Interviewer: The target is a DUF4178 domain-containing protein from Streptosporangiaceae, possibly a single domain of it: MVGKRLIQVRRAFYEFEGTVERDEGLIELSFSDGVSVRFDVGADGESLATREGPWVDPFAPPHSIENEEYIRTHGKYSAFDVSVEDPYREMIGREVSGVHSVIEQMGHKCSGIVIEFGDLRLLIEVVADGLYVSYSGA

The binder is a nanobody, numbered sequentially along its chain, and it starts as: EVQLVESGGGLVQTGDSLRLSCAASGSILSSHTVAWFRQAPGKQRELVARVIRRGSTNYADFAKVRFTISRDTAKQTVYLQMSSLRPEDTAVYYCAVEWWAEFYWGQGTQVTVSS

The two are predicted to dock like this:
């Protein structure tokens, strides 16, 4: 990730009947070289899980298109491009200058990650079965 | 991969109660959004009830009074308690968990309600 230039940020926020809950959800970072990295709550509800590749289809295999269409009309996490929103707007076009794991429980579980963009820091962490994103910087 | 196993379906009479169970290995059912869906013959799959990761529940209108979703974190099991069953509740009932903003499905359990 270090040296890659950020070009897009998407979040997955819970949406039901036109209401969007923006307090937690998956984050996807996309870089100018075509690489994307996603972060979510691990299967255990405590660790940070990481995947490469973009979030391309809420009808992800092995499920049918019918299932996804039905679920979308009755609520689920949906993708939102947040690149133009604070704090992400200030990070677009910057290169990653550092990456640091957050380790819990005597070093047994990675519960988060800090991604540095110069003097800006993005904290991605698992708390209480949710994925939360916060920032700090100049 | 996530593997979900539904159980508890069967043939019952109008007015009966039935409890469906959904099991998975690990802690995924206690830490993630879990839902029950149903699909009647010739119809689209529809939400019945959902427990959102972090604890809120939602019910479809037809289920609000008669059905209850619950979790047992010690058993890593999610239940659908169905009461006052009607012939129109006849369907295959599916358990699903949401992870990576995607749904992972069980194979389903048949519920048939005779008049």
């Amino acid at each position: 990730m270090v040296g890659k230039r950020l070009i897009q940020v998407r979040r997955a926020f819970y949406e039901f009947e036109g209401t969007v809950e923006r307090d937690e959800g998956l984050i996807e970072l996309s870089f100018s070289d075509g690489v994307s990295v996603r972060f979510d709550v691990g299967a255990d509800g405590e660790s940070l899980a990481t995947r490469e590749g973009p979030w391309v289809d809420p009808f992800a295999p092995p499920h049918s298109i019918e299932n996804e269409e039905y679920i979308r009309t009755h609520g689920k996490y949906s993708a939102f491009d947040v690149s133009v929103e604070d704090p992400y707007r200030e990070m677009i076009g910057r290169e990653v200058s550092g990456v640091h794991s957050v380790i819990e429980q005597m070093g047994h579980k990675c519960s988060g990650i800090v991604i540095e963009f110069g003097d800006l820091r993005l904290l991605i962490e698992v708390v209480a079965d949710g994925l939360y994103v916060s920032y700090s910087g100049a | 991969e996530v593997q979900l196993v539904e159980s508890g379906g069967g043939l019952v009479q109008t007015g009966d109660s039935l409890r469906l169970s959904c099991a998975a290995s690990g802690s995924i059912l206690s830490s993630h959004t879990v839902a029950w869906f149903r699909q009647a013959p010739g119809k689209q799959r529809e939400l019945v009830a959902r427990v959102i990761r972090r604890g809120s529940t939602n019910y479809a209108d037809f289920a609000k009074v008669r059905f209850t979703i619950s979790r047992d974190t010690a058993k890593q099991t999610v239940y659908l308690q169905m009461s006052s069953l009607r012939p129109e509740d006849t369907a295959v009932y599916y358990c699903a968990v949401e992870w990576w903003a995607e749904f992972y499905w069980g194979q389903g359990t048949q519920v048939t309600v005779s008049s």

Where do they meet?

Designer: The nanobody's CDR1 meets the target's V41–D44 stretch. CDR2 faces Y14 and the acidic D23, E24 and D129. In CDR3, W100 lies against target strand residues R38–D40 and A49–R51, while the framework reaches Y70 and H74 on a helix. All structures and binding outcomes here are predictions from modelled complexes, not measurements.

Interviewer: The first mutation is E98A in CDR3, where the glutamate rests on the target's Y77 and hydrogen-bonds to its backbone. What happens?

Designer: It is predicted to boost binding and becomes the working design. A98 only grazes Y77, and the pose shifts. Binder H32, T33 and R45 gain hydrogen bonds to target V41, E24 and T73, while some framework packing and R50's hydrogen bond to target Y14 go. Removing a negative charge near an acidic surface may allow a better overall fit.

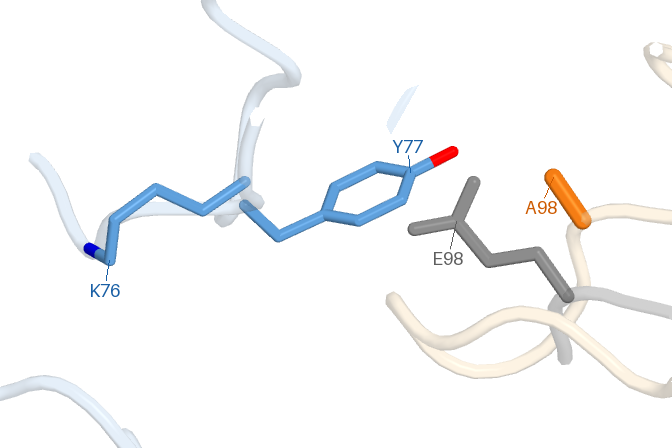
E98A beside target K76 and Y77, with the old side chain gray, the new one orange and target residues blue. The close-ups each come from a single predicted structure, whose polar contacts are dashed; some don't hold up in repeat predictions, and the text doesn't count them.

Interviewer: Next is R50G/I52L/A101T. In CDR2, R50 lies on target Y14 and I52 skims E21, D23 and E24. In CDR3, A101 nestles against target L26, W55 and Y77.

Designer: It underperforms badly in silico, with no reliable placement on the target. Glycine gives up the Y14 packing and threonine may crowd alanine's niche, but their effects can't be separated.

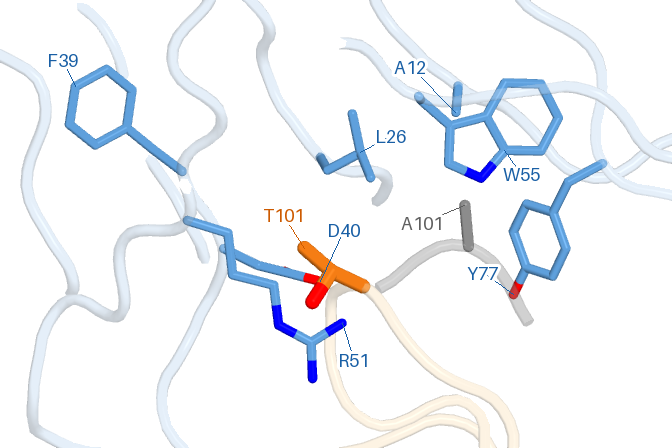
A101T overlaid on the earlier pose, near target L26, W55 and Y77.

Interviewer: What about S31G/T33S/R53Y? In CDR1, S31 brushes target A43–G45 and T33 hydrogen-bonds to E24. CDR2's R53 leans on target V41, D129 and G130.

Designer: The modelled interaction gets stronger, and all three mutations join the working design. G31 makes only light contact, S33 keeps the E24 bond, and Y53 covers D129 and G130. Binder I52 also settles against E24. A flat ring may suit that glycine-containing loop, though this round alone can't assign credit.

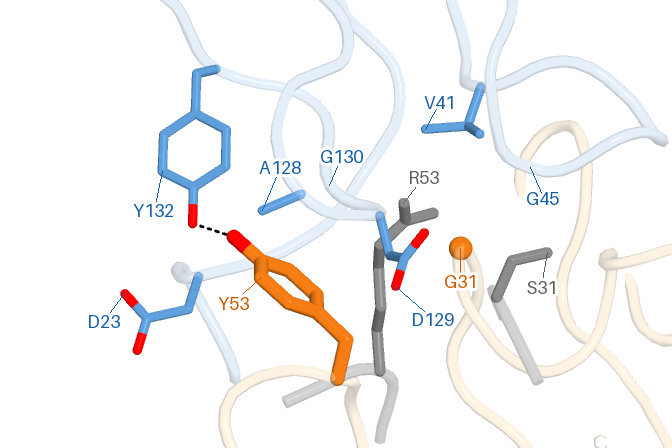
R53Y and S31G, with target V41, G45, D129 and G130.

Interviewer: Then comes S27Y/R50Y. S27, in CDR1, lightly touches target A43–E46, and R50 now has a salt bridge to E24 alongside its Y14 packing.

Designer: The pair is predicted to diminish binding and is dropped. Y27 finds no stable contact. Y50 keeps Y14 and hydrogen-bonds to target E21, but being neutral, it cannot form the salt bridge. That may be the cost.

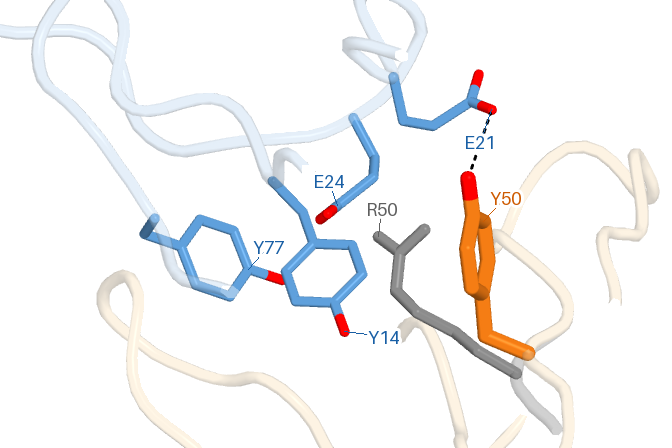
R50Y among target Y14, E21 and E24.

Interviewer: And S33Y alone, replacing the serine that hydrogen-bonds to target E24?

Designer: The modelled interaction gets much weaker. Y33 lies against target Y14 and the E24 bond goes. Binder H32 loses its bond to target G42, and E46 and L47 lose their hold on T73. The ring probably needs more room than this spot offers, disturbing contacts well beyond it.

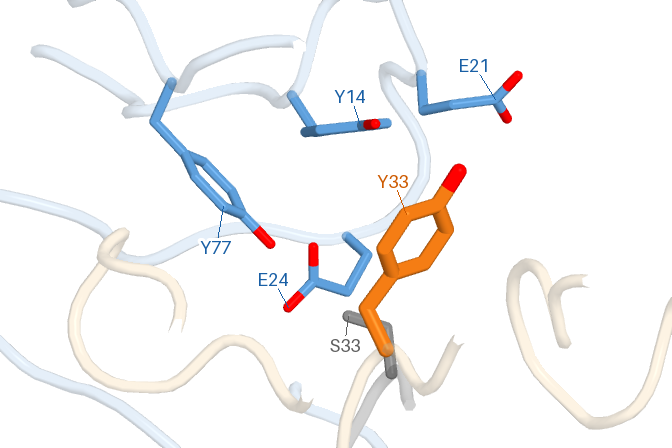
S33Y near target Y14, E21 and E24.

Interviewer: Y53R puts arginine back where tyrosine covers target D129 and G130. How does that fare?

Designer: It is predicted to diminish binding sharply. R53 makes only glancing contacts, and the binder's R54 stops leaning on target D23. This isolates position 53: in the working design, tyrosine is strongly preferred to arginine despite the nearby acids, probably because its ring fits the loop better.

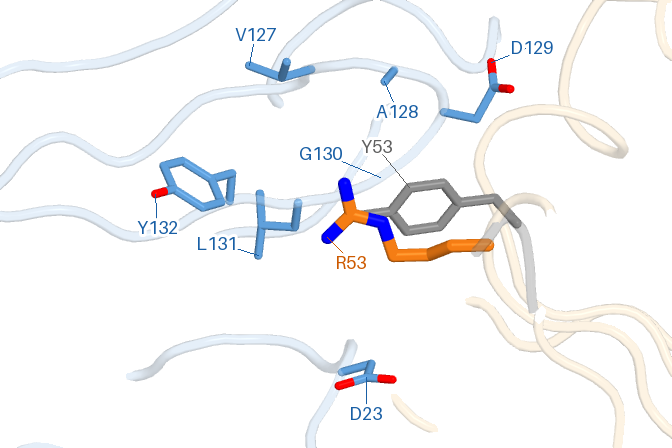
Y53R beside target D23 and A128–L131.

Interviewer: Now G31K/H32S/S56E. G31 skims target V41 and G45, H32 rests on V41 and hydrogen-bonds to G42's backbone, and CDR2's S56 grazes target E21.

Designer: This underperforms heavily in silico and gives no dependable pose. Serine may be too short to replace the histidine, lysine adds bulk, and glutamate could be repelled by E21. Any of these might be responsible.

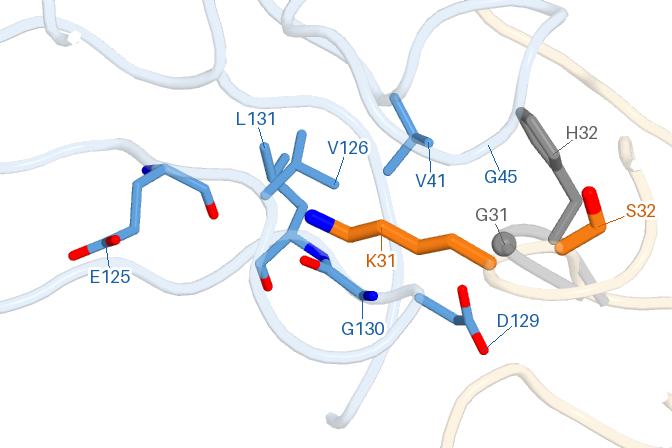
G31K and H32S overlaid on the earlier pose, near target V41, G45 and D129.

Interviewer: What of S56T/A101L/F103R? S56 is at the fringe by target E21, A101 sits against L26, W55 and Y77, and CDR3's F103 contacts Y14, H74 and Y77.

Designer: The modelled interaction weakens greatly, and the binder's position becomes uncertain. Leucine may overfill alanine's space, while arginine removes a ring from an aromatic cluster. Neither is tested alone.

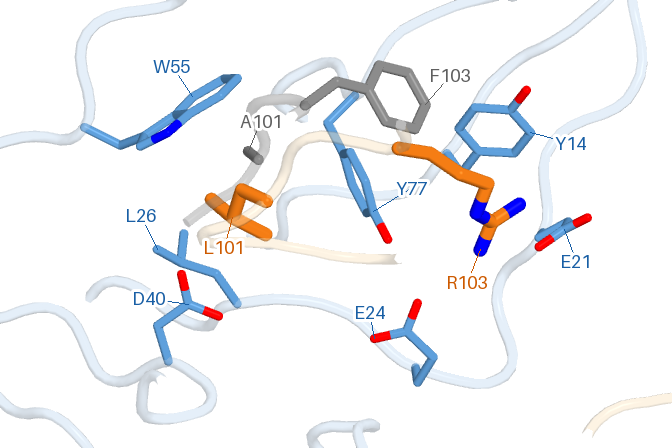
A101L and F103R, with target Y14, L26, W55 and Y77.

Interviewer: H32S returns in H32S/I52T. The histidine holds target V41 and G42, and I52 lies against E21 and E24.

Designer: Predicted binding falls steeply. S32 has no lasting target contact, and binder W99 slips off G42. T52 gains a hydrogen bond to target D23, and others appear elsewhere, but they don't compensate. Losing histidine's grip is a plausible cause, though I52T may contribute.

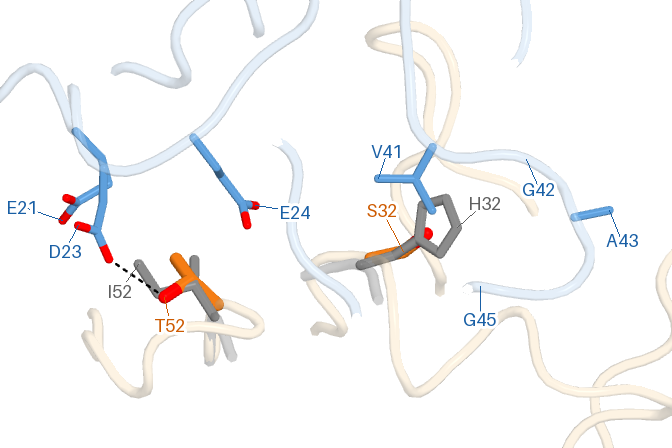
I52T and H32S, with target E21, D23, E24, V41 and G42.

Interviewer: How about S27I/Y59F? S27 has only faint contact with target A43–E46, and CDR2's Y59 just reaches F16 and E17.

Designer: The pair outperforms the working design in silico and is carried forward. I27 sits against A43, and the neighbouring I28 gains a backbone hydrogen bond to A43 and contact with D44. Binder R45 bonds to target H74, though F103 leaves that residue. F59 stays peripheral. Better seating of CDR1 is a reasonable explanation, but Y59F could share the credit.

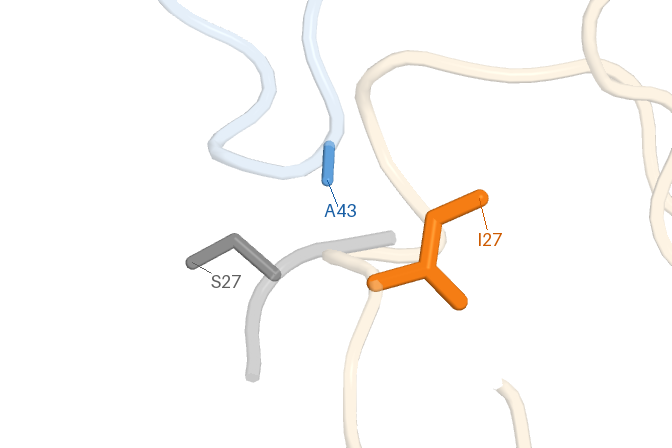
S27I beside target A43, with the old binder overlaid on the new pose.

Interviewer: Next, I28S/S33K/R54Y. I28 has those A43 and D44 contacts, and S33 bonds to target E24. CDR2's R54 lies along target D23 and Y132, hydrogen-bonding to the backbones of D23 and L131.

Designer: It is predicted to diminish binding severely. S28 preserves the old contacts, and K33 trades the E24 bond for a salt bridge to E21. Y54 has just a backbone bond to target D129, and framework contacts with T73 and H74 are lost. Giving up R54's network may hurt. So may a large residue at 33, since tyrosine there also cost the T73 contacts.

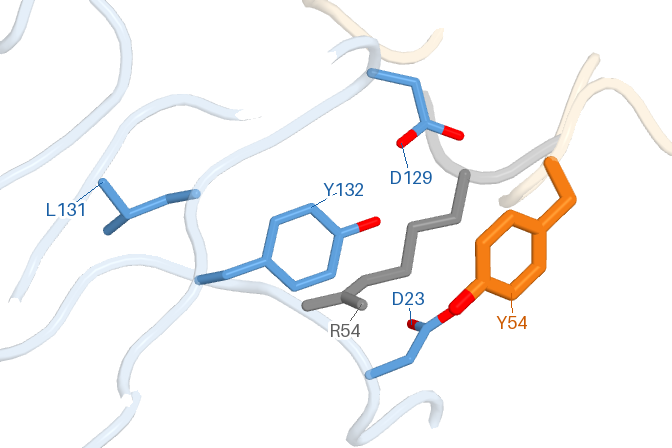
R54Y near target D23, D129, L131 and Y132.

Interviewer: And I27K/H32M/W100R? I27 touches target A43, H32 holds V41–A43, and W100 spans R38–D40 and A49–R51.

Designer: It underperforms by a wide margin in silico, with no trustworthy pose. Arginine replaces a broad ring with positive charge near the target's R38 and R51, which looks unfavorable. The CDR1 mutations could matter too.

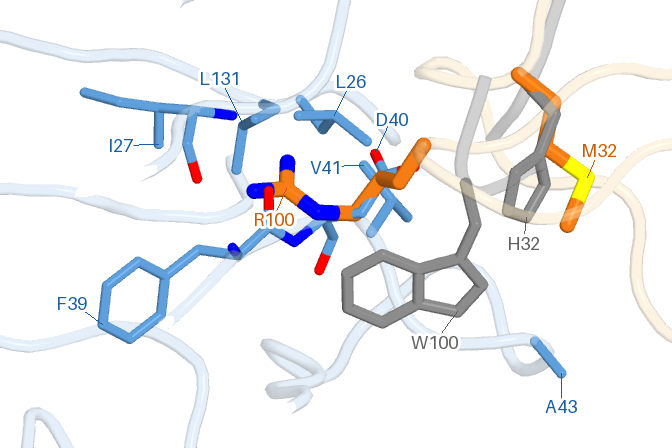
W100R and H32M overlaid on the earlier pose, near target F39, D40, V41 and A43.

Interviewer: What does N58M do, at a CDR2 position that scarcely reaches target E21?

Designer: Predicted binding is essentially unchanged, so the working design keeps asparagine. M58 lies against target Y14, T19 and E21, and binder S56 bonds to E21. However, S33's hydrogen bond to E24 gives way to simple packing, and Y53 leaves target L131. The gains and losses may cancel.

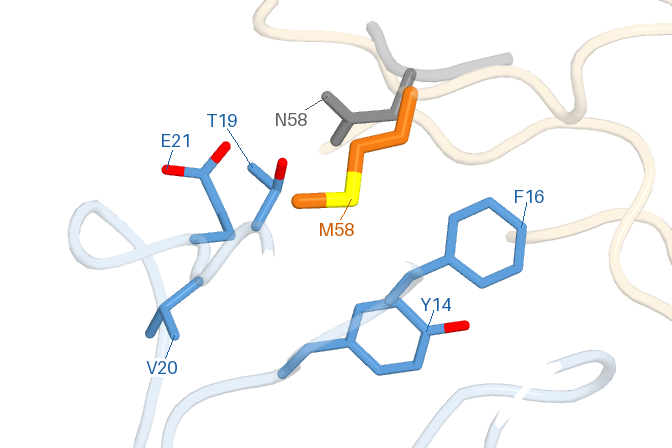
N58M beside target Y14, T19 and E21.

Interviewer: Then I27V/I28V/A101P. The isoleucines meet target A43 and D44, and A101 is still against L26, W55 and Y77.

Designer: The modelled interaction becomes far weaker, and no convincing pose emerges. The valines are modest trims, whereas proline constrains the backbone right beside W100. I suspect the proline, but it isn't isolated.

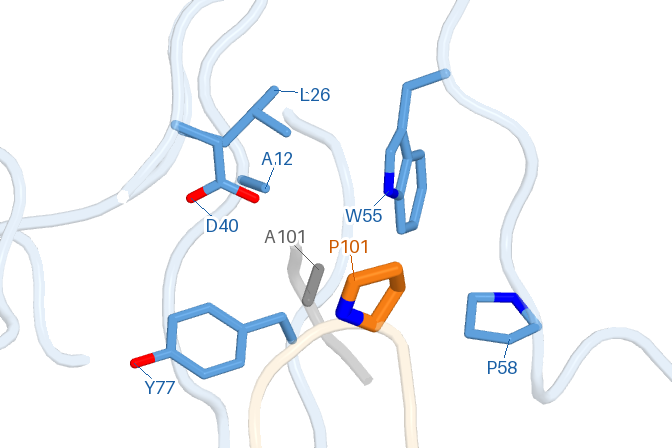
A101P among target L26, W55 and Y77.

Interviewer: What about I27S/R50L? I27 rests on target A43, while R50 contacts Y14 and E21 and forms its salt bridge with E24.

Designer: It underperforms markedly in silico. S27 contacts target D44 instead, and L50 keeps only Y14. Binder Y53 and W105 also lose contact with target L131 and H74. The missing salt bridge fits the other replacements of R50, although undoing S27I may add to the loss.

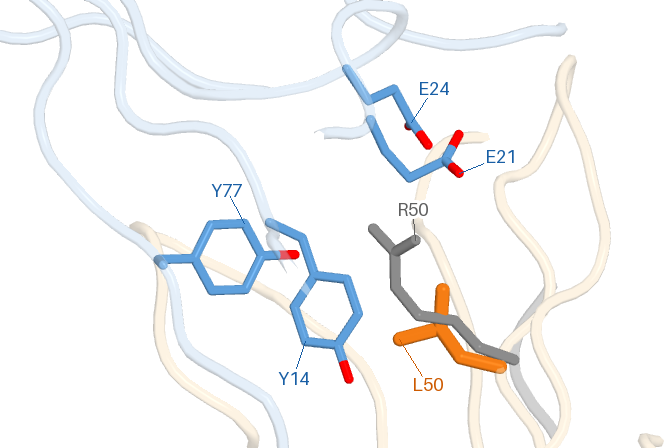
R50L near target Y14, E21 and E24.

Interviewer: Which design comes out best overall?

Designer: The one carrying S27I/S31G/T33S/R53Y/Y59F/E98A. It is predicted to bind far better than the start, with a confidently modelled interface. Its sequence is: EVQLVESGGGLVQTGDSLRLSCAASGIILSGHSVAWFRQAPGKQRELVARVIYRGSTNFADFAKVRFTISRDTAKQTVYLQMSSLRPEDTAVYYCAVAWWAEFYWGQGTQVTVSS

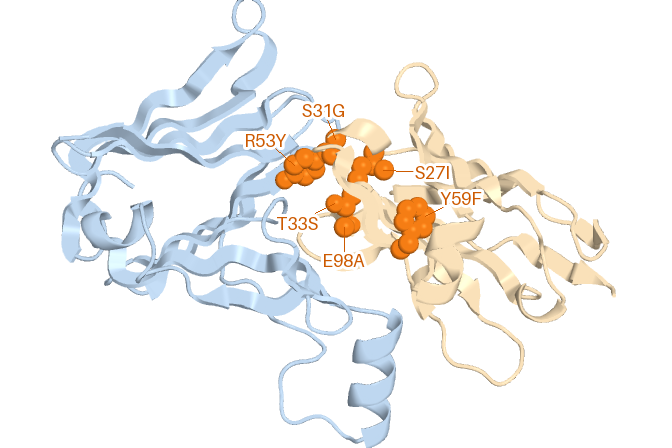
The whole final complex, target pale blue and binder pale orange, with side chains that differ from the start as orange spheres.

Interviewer: So what does this target want from a binder?

Designer: The predictions favor alanine over glutamate at 98, a small polar residue at 33 to meet target E24, and tyrosine over arginine at 53, against the D129–L131 loop. Single mutations support those choices.

The rest is inferred from contacts and combined mutations. In CDR1, the predictions favor hydrophobic I27 and the H32 ring along target V41–A43. In CDR2, they favor arginines at 50 and 54, facing E24 and D23. In CDR3, they favor W99 by target G42 and A43, broad W100 across the strands, small A101 against L26, W55 and Y77, and aromatic F103 by Y14 and Y77. Framework residues 44–47 add contact with the target's Y70–H74 helix.

They argue against bulk at 33, anything larger than alanine at 101, and removing the rings at 32, 100 and 103 or the charge at 50. Simply adding positive charge for this acidic surface is not favored either, as side-chain fit appears to matter at least as much.